Researcher: A tryptophan on a strand of the target sits between a helix and a proline-rich tail. The target is a bacterial limonene-1,2-epoxide hydrolase domain-containing protein: MKNEMSPDQVVTTFIDYINQMDLEQAVSLLSENCEYDNVPMGKVFGRDAIFQQLKPMMDRCDQIDWITMKQTSTGSIVMNERLDKFLWPHGWVEMPCAGIFEIQHGEITLWRDYFDLPTYLNQLPTPSD

The starting design is a 63-residue helical minibinder: DDDDDDDFLDIFEFLLDQLKQQKKQMIKRGADPEEREKLKQVARMVFERYGENEEELEEMLNF

In silico complex, binder last:
Amino acid sequence: MKNEMSPDQVVTTFIDYINQMDLEQAVSLLSENCEYDNVPMGKVFGRDAIFQQLKPMMDRCDQIDWITMKQTSTGSIVMNERLDKFLWPHGWVEMPCAGIFEIQHGEITLWRDYFDLPTYLNQLPTPSD
Amino acid sequence: DDDDDDDFLDIFEFLLDQLKQQKKQMIKRGADPEEREKLKQVARMVFERYGENEEELEEMLNF
């Protein structure tokens, strides 16, 4: 019996792999043509492109702790509220976000995150700091 | 004090590389103008905080 994970469990496992900084295992849960939509910034399509988008950030952080505050699922759709924490060399950055995921055949086909981009950018060092 | 100057330069380089990578992907898949405008707005925010070179920003916005 393969692919026994519910849509809810797929998303939880995906985030667990991200928090372990195991990007290879995390992207293995994405479909080949998965849509990754960072709503303020635009879309990235495909397992490889999503890996290339996430890897540089992950390499620069000492720790990633994406905390699920609430999660619910109905059919193939999962939604969660998270506080995504990133430990950069200068300190922790925290980004509240809400995610919508679509799961088909045990794989994430849509990963859409809503967040406030200035909230993230304002926590990063600037020359005037 | 000065020991942390590399941190903000690393952040700008990171953000700029991320912008360049996403721009490349949008061009390759033929993203529509509305989606390209989202990335252009992000580029303007990043250069407002970090950028010194107006020509570099103009290049980022040209797509």

Modeller: That tryptophan is the target's W88. Every structure here, and every gain, loss or tie in binding, is a computational estimate.

Researcher: The first trial is F8→L + Q18→R + E35→Y. Binder F8 rests on target P125, T126 and P127, while Q18 and E35 hydrogen-bond to the backbone of target Q53 and K43. Can I order it without losing binding?

Modeller: Yes, predicted binding holds steady. L8 covers the same stretch, R18 lies against target M41 and Q53, and Y35 makes no lasting contact. The start remains the running best.

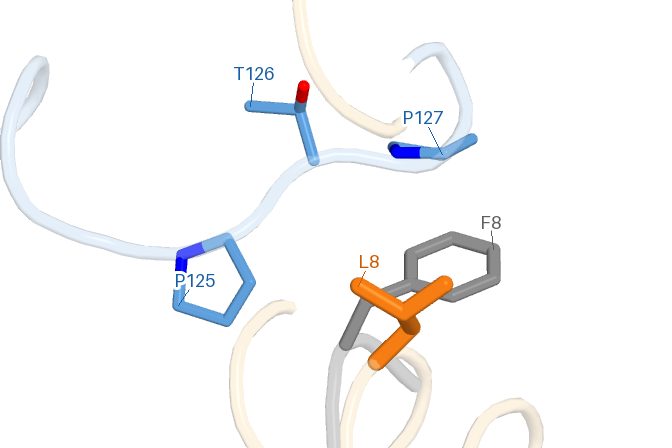
F8→L beside target P125, T126 and P127, with the old side chain gray, the new orange and the target blue. The close-ups each come from a single predicted structure, whose polar contacts are dashed; only those that persist from model to model count as bonds in the text.

Researcher: Binder I11 touches target W88, L124 and P125. Should I worry about I11→V?

Modeller: No, it is predicted to enhance binding, and it carries forward. Valine keeps L124 and P125 but loses W88, and binder D7 now meets P125. The contacts don't readily explain the gain.

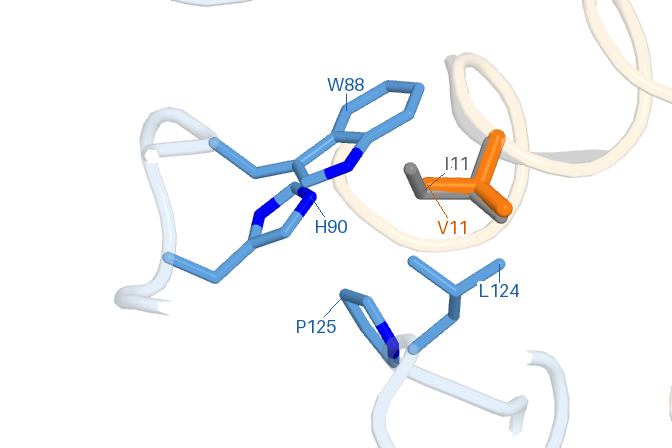
I11→V near target W88, L124 and P125.

Researcher: Binder R49 lies against target L121 and hydrogen-bonds to N122. Where does R49→H stand against the running best?

Modeller: Far behind in the predictions. Histidine bonds to L121's backbone and touches target T126, but loses N122. It probably lacks arginine's reach, so R49 stays.

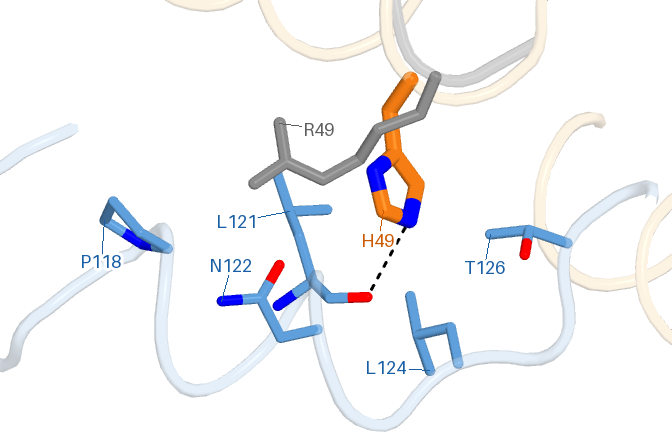
R49→H near target L121, N122 and T126.

Researcher: Binder F8 lines the target's tail, and F14 sits among target P56, M57, R60 and W88. Is F8→Y + F14→V safe to order?

Modeller: No, predicted binding drops. Both keep their partners. Valine may fill that hollow less well than a ring, though the tyrosine could share the blame.

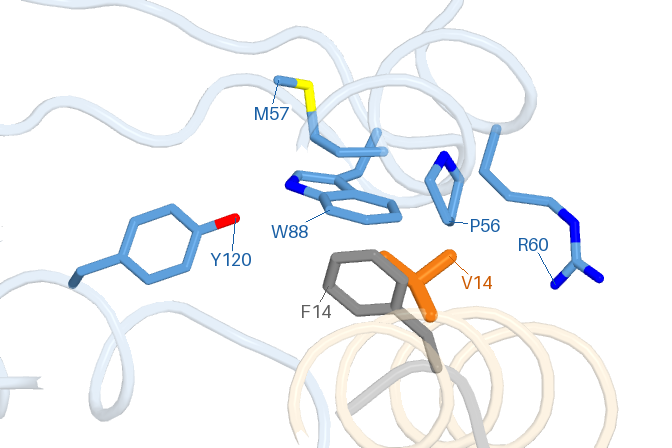
F14→V among target P56, M57, R60 and W88.

Researcher: Binder R29 bonds to target K43's backbone and touches F45; binder K38 bonds to target V39's backbone and touches P40. Might R29→A + K38→R wreck binding?

Modeller: It is predicted to worsen. A29 retains only F45, and R38 finds no stable partner. Losing those backbone bonds is a plausible cause.

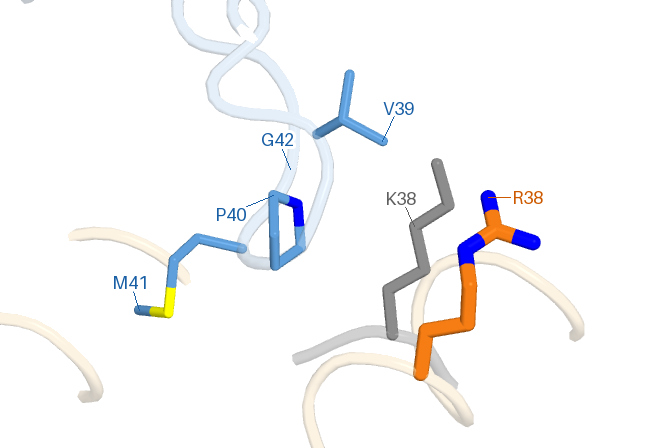
K38→R near target V39, P40 and M41.

Researcher: Binder F8 and Y50 both cover target P125 through P127, Y50 also bonding to P125's backbone, and R29 holds target K43 and F45. Where does F8→L + R29→M + Y50→R stand?

Modeller: Far behind, as modelled. L8 shifts to target H90, M29 loses contact, and R50 only grazes P127. The binder seems to lose its hold on the tail, though no substitution is isolated.

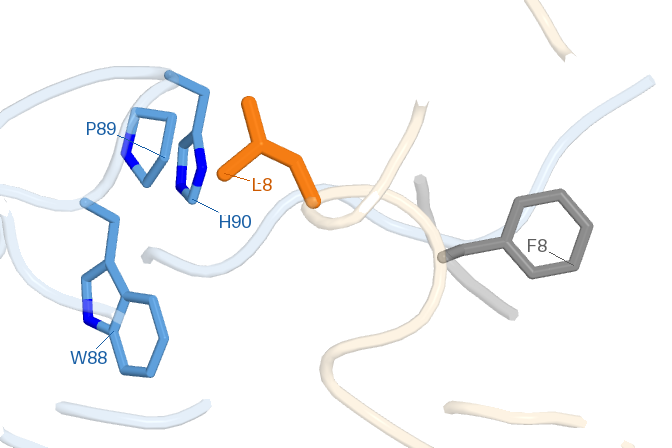
F8→L near target W88, P89 and H90, with the old binder overlaid on the new pose.

Researcher: With binder F8 on that tail and V11 on target L124 and P125, can I order F8→A + V11→M?

Modeller: Yes, binding is expected to improve, and this becomes the running best. A8 keeps T126 and P127, M11 adds target W88, and binder D5 bonds to target S128's backbone. Flexible methionine may use room that alanine frees, but neither earns the credit alone.

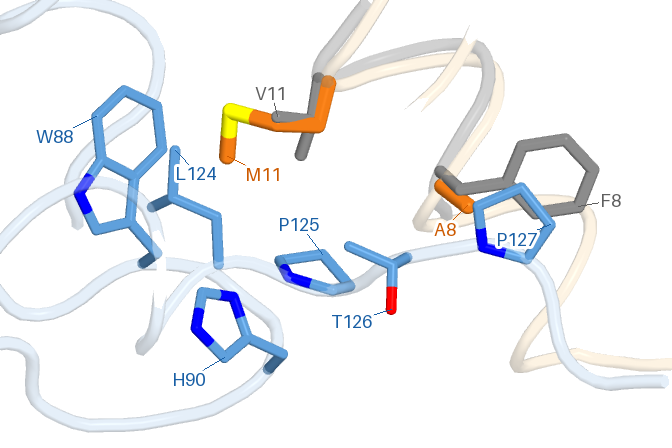
F8→A + V11→M near target W88, L124, P125, T126 and P127.

Researcher: Binder D2 brushes target S128, F14 occupies the hollow by target W88, and Q21 bonds to target Q52's backbone. Should D2→N + F14→A + Q21→L worry me?

Modeller: Yes, predicted binding weakens. N2 has no steady partner, L21 touches target Q53, and A14 keeps only target R60. Emptying the hollow likely contributes.

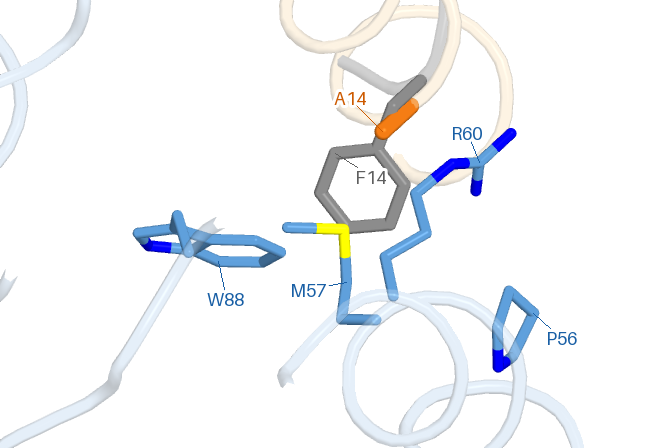
F14→A near target P56, M57, R60 and W88.

Researcher: Where does F14→Y stand, given phenylalanine's contacts with target P56, M57, R60 and W88?

Modeller: Level with the running best in the predictions, so it isn't kept. Tyrosine meets the same residues, suggesting the hydroxyl is tolerated but adds little.

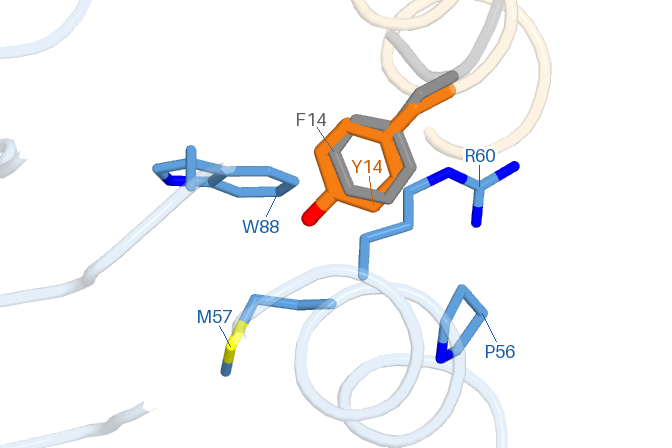
F14→Y among target P56, M57, R60 and W88.

Researcher: Binder Q21 bonds to target Q52's backbone, and M26 skims target M41 and G42. Can I order Q21→E + M26→A?

Modeller: Not without a predicted loss. Neither new residue holds a contact. Glutamate cannot donate a hydrogen bond as glutamine does, which may be part of it.

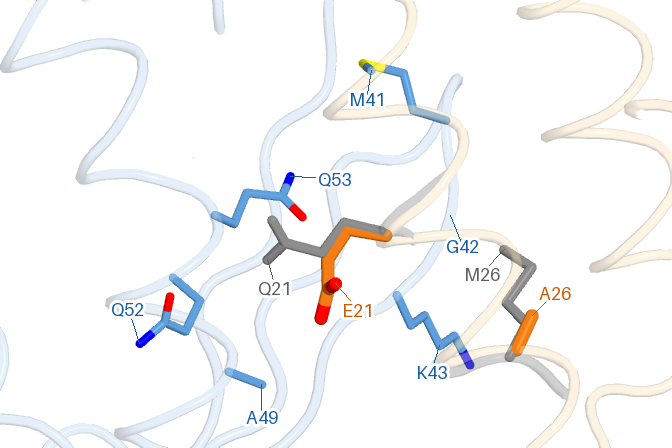
Q21→E + M26→A near target M41, G42, Q52 and Q53.

Researcher: Binder D5 hydrogen-bonds to target S128. Could D5→N ruin binding?

Modeller: No, it seems to leave predicted binding alone. Asparagine only grazes target P127 and S128, so those bonds at the chain's end are probably dispensable. D5 stays.

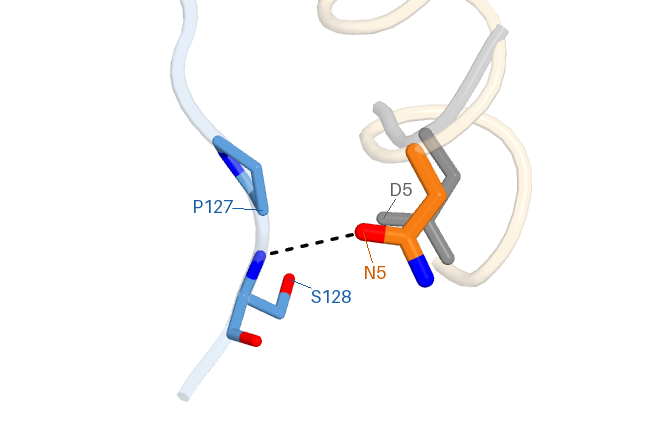
D5→N beside target P127 and S128.

Researcher: Binder F14 fills its hollow, E35 bonds to target K43's backbone, and V42 nestles against target M41 and L117. How does F14→M + E35→W + V42→W compare?

Modeller: Far behind, by prediction. M14 and W42 keep their partners, and W35 lies over target G42, K43 and F45. However, binder Q18 and R29 lose their bonds to target backbone, so the added bulk may displace the first helix.

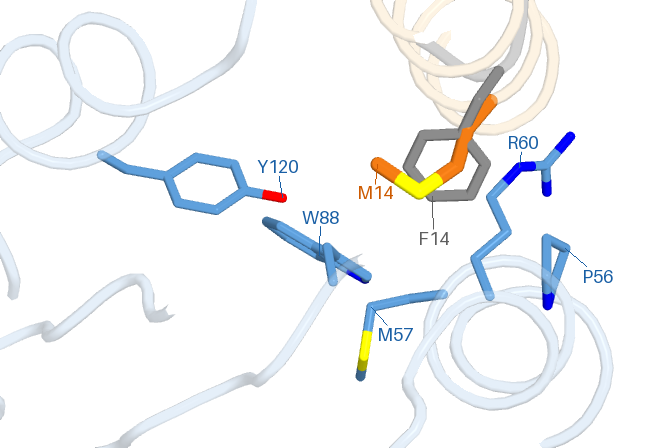
F14→M among target P56, M57, R60 and W88.

Researcher: Can I order R49→P, replacing the binder's link to target L121 and N122?

Modeller: No, predicted binding falls. Proline touches only target T126, and binder Y50 loses packing against P125 and T126. As with histidine, the N122 bond goes, and proline may also distort the helix.

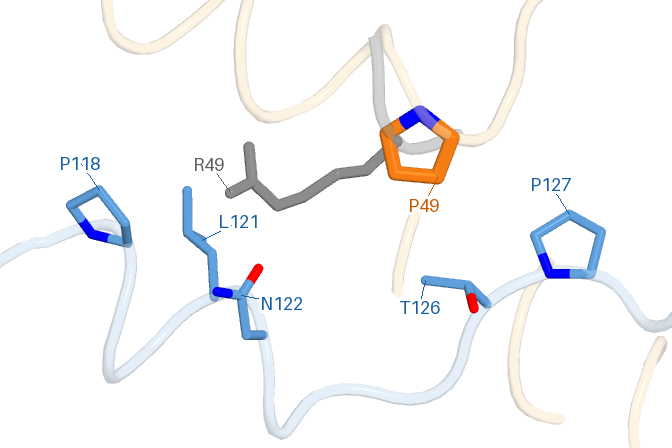
R49→P near target L121, N122 and T126.

Researcher: Binder Y50 covers target P125 through P127 and bonds to P125's backbone. Should I fear Y50→W?

Modeller: No, modelled binding is about unchanged, and Y50 stays. Tryptophan preserves those contacts and adds target L124. Either ring apparently offers the prolines a suitable flat face.

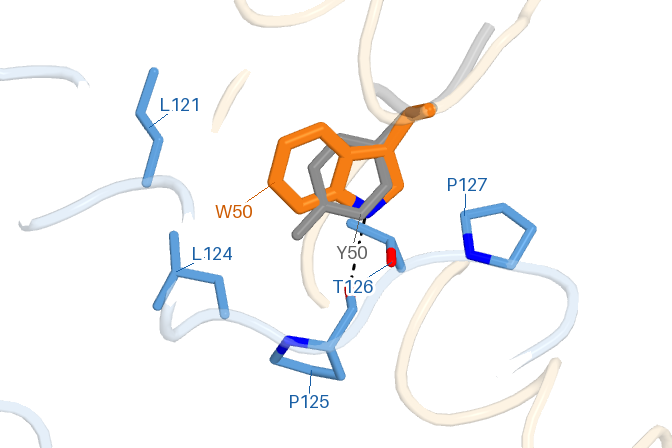
Y50→W beside target L124, P125, T126 and P127.

Researcher: Binder V42 sits against target M41 and L117. Where does V42→N stand?

Modeller: Far behind in predicted binding. Asparagine keeps L117 and bonds to target P40's backbone, but loses M41, while binder M45 loses L117. A polar amide probably suits this greasy patch poorly.

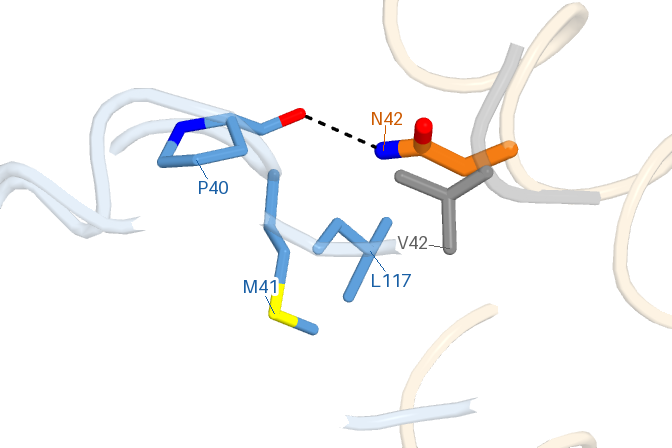
V42→N near target P40, M41 and L117.

Researcher: Binder D4 brushes target S128, F14 sits by target W88, and Q21 bonds to target Q52's backbone. Can I order D4→Q + F14→Y + Q21→F?

Modeller: Yes, binding is predicted to improve, and all three are kept. Q4 bonds to target T126's backbone and touches S128, Y14 keeps the hollow, and F21 spreads over target A49, Q52 and Q53. Since F14→Y alone was neutral, the gain probably involves Q4, F21 or both.

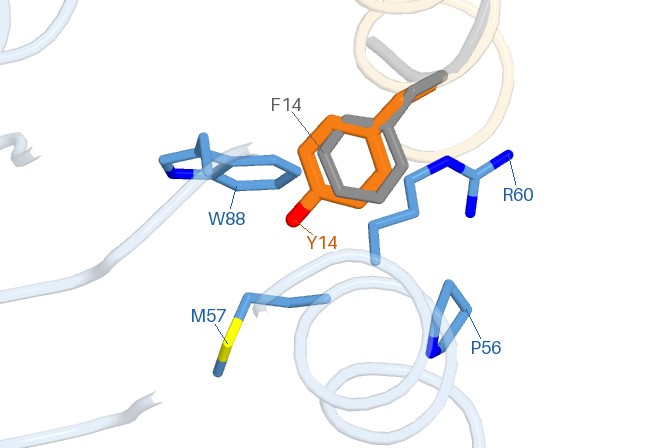
F14→Y among target P56, M57, R60 and W88.

Researcher: Which design is best overall?

Modeller: That last one, predicted to bind far better than the start, with a confidently modelled interface. It carries D4→Q + F8→A + I11→M + F14→Y + Q21→F: DDDQDDDALDMFEYLLDQLKFQKKQMIKRGADPEEREKLKQVARMVFERYGENEEELEEMLNF

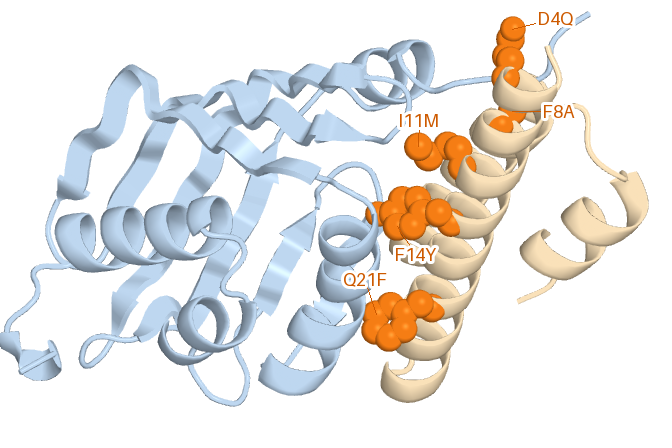
The final complex, with the target pale blue, the binder pale orange and side chains differing from the start as orange spheres.

Researcher: So what does this target want?

Modeller: The predictions favor aromatic rings at binder position 14, beside target W88, and position 50, on the tail's prolines. They favor a compact hydrophobic residue at 42 against target M41 and L117, and arginine at 49 reaching target N122. Position 11 takes a nonpolar side chain, with methionine doing well alongside alanine at 8. Glutamine at 4 and phenylalanine at 21 are favored together, and binder R29 and K38 seem worth keeping for their bonds to target backbone.

The clearest things to avoid are asparagine at 42 and histidine or proline at 49. Small residues at 14, glutamate at 21, tryptophan at 42 and arginine at 50 are also suspect, though each appears only alongside other substitutions.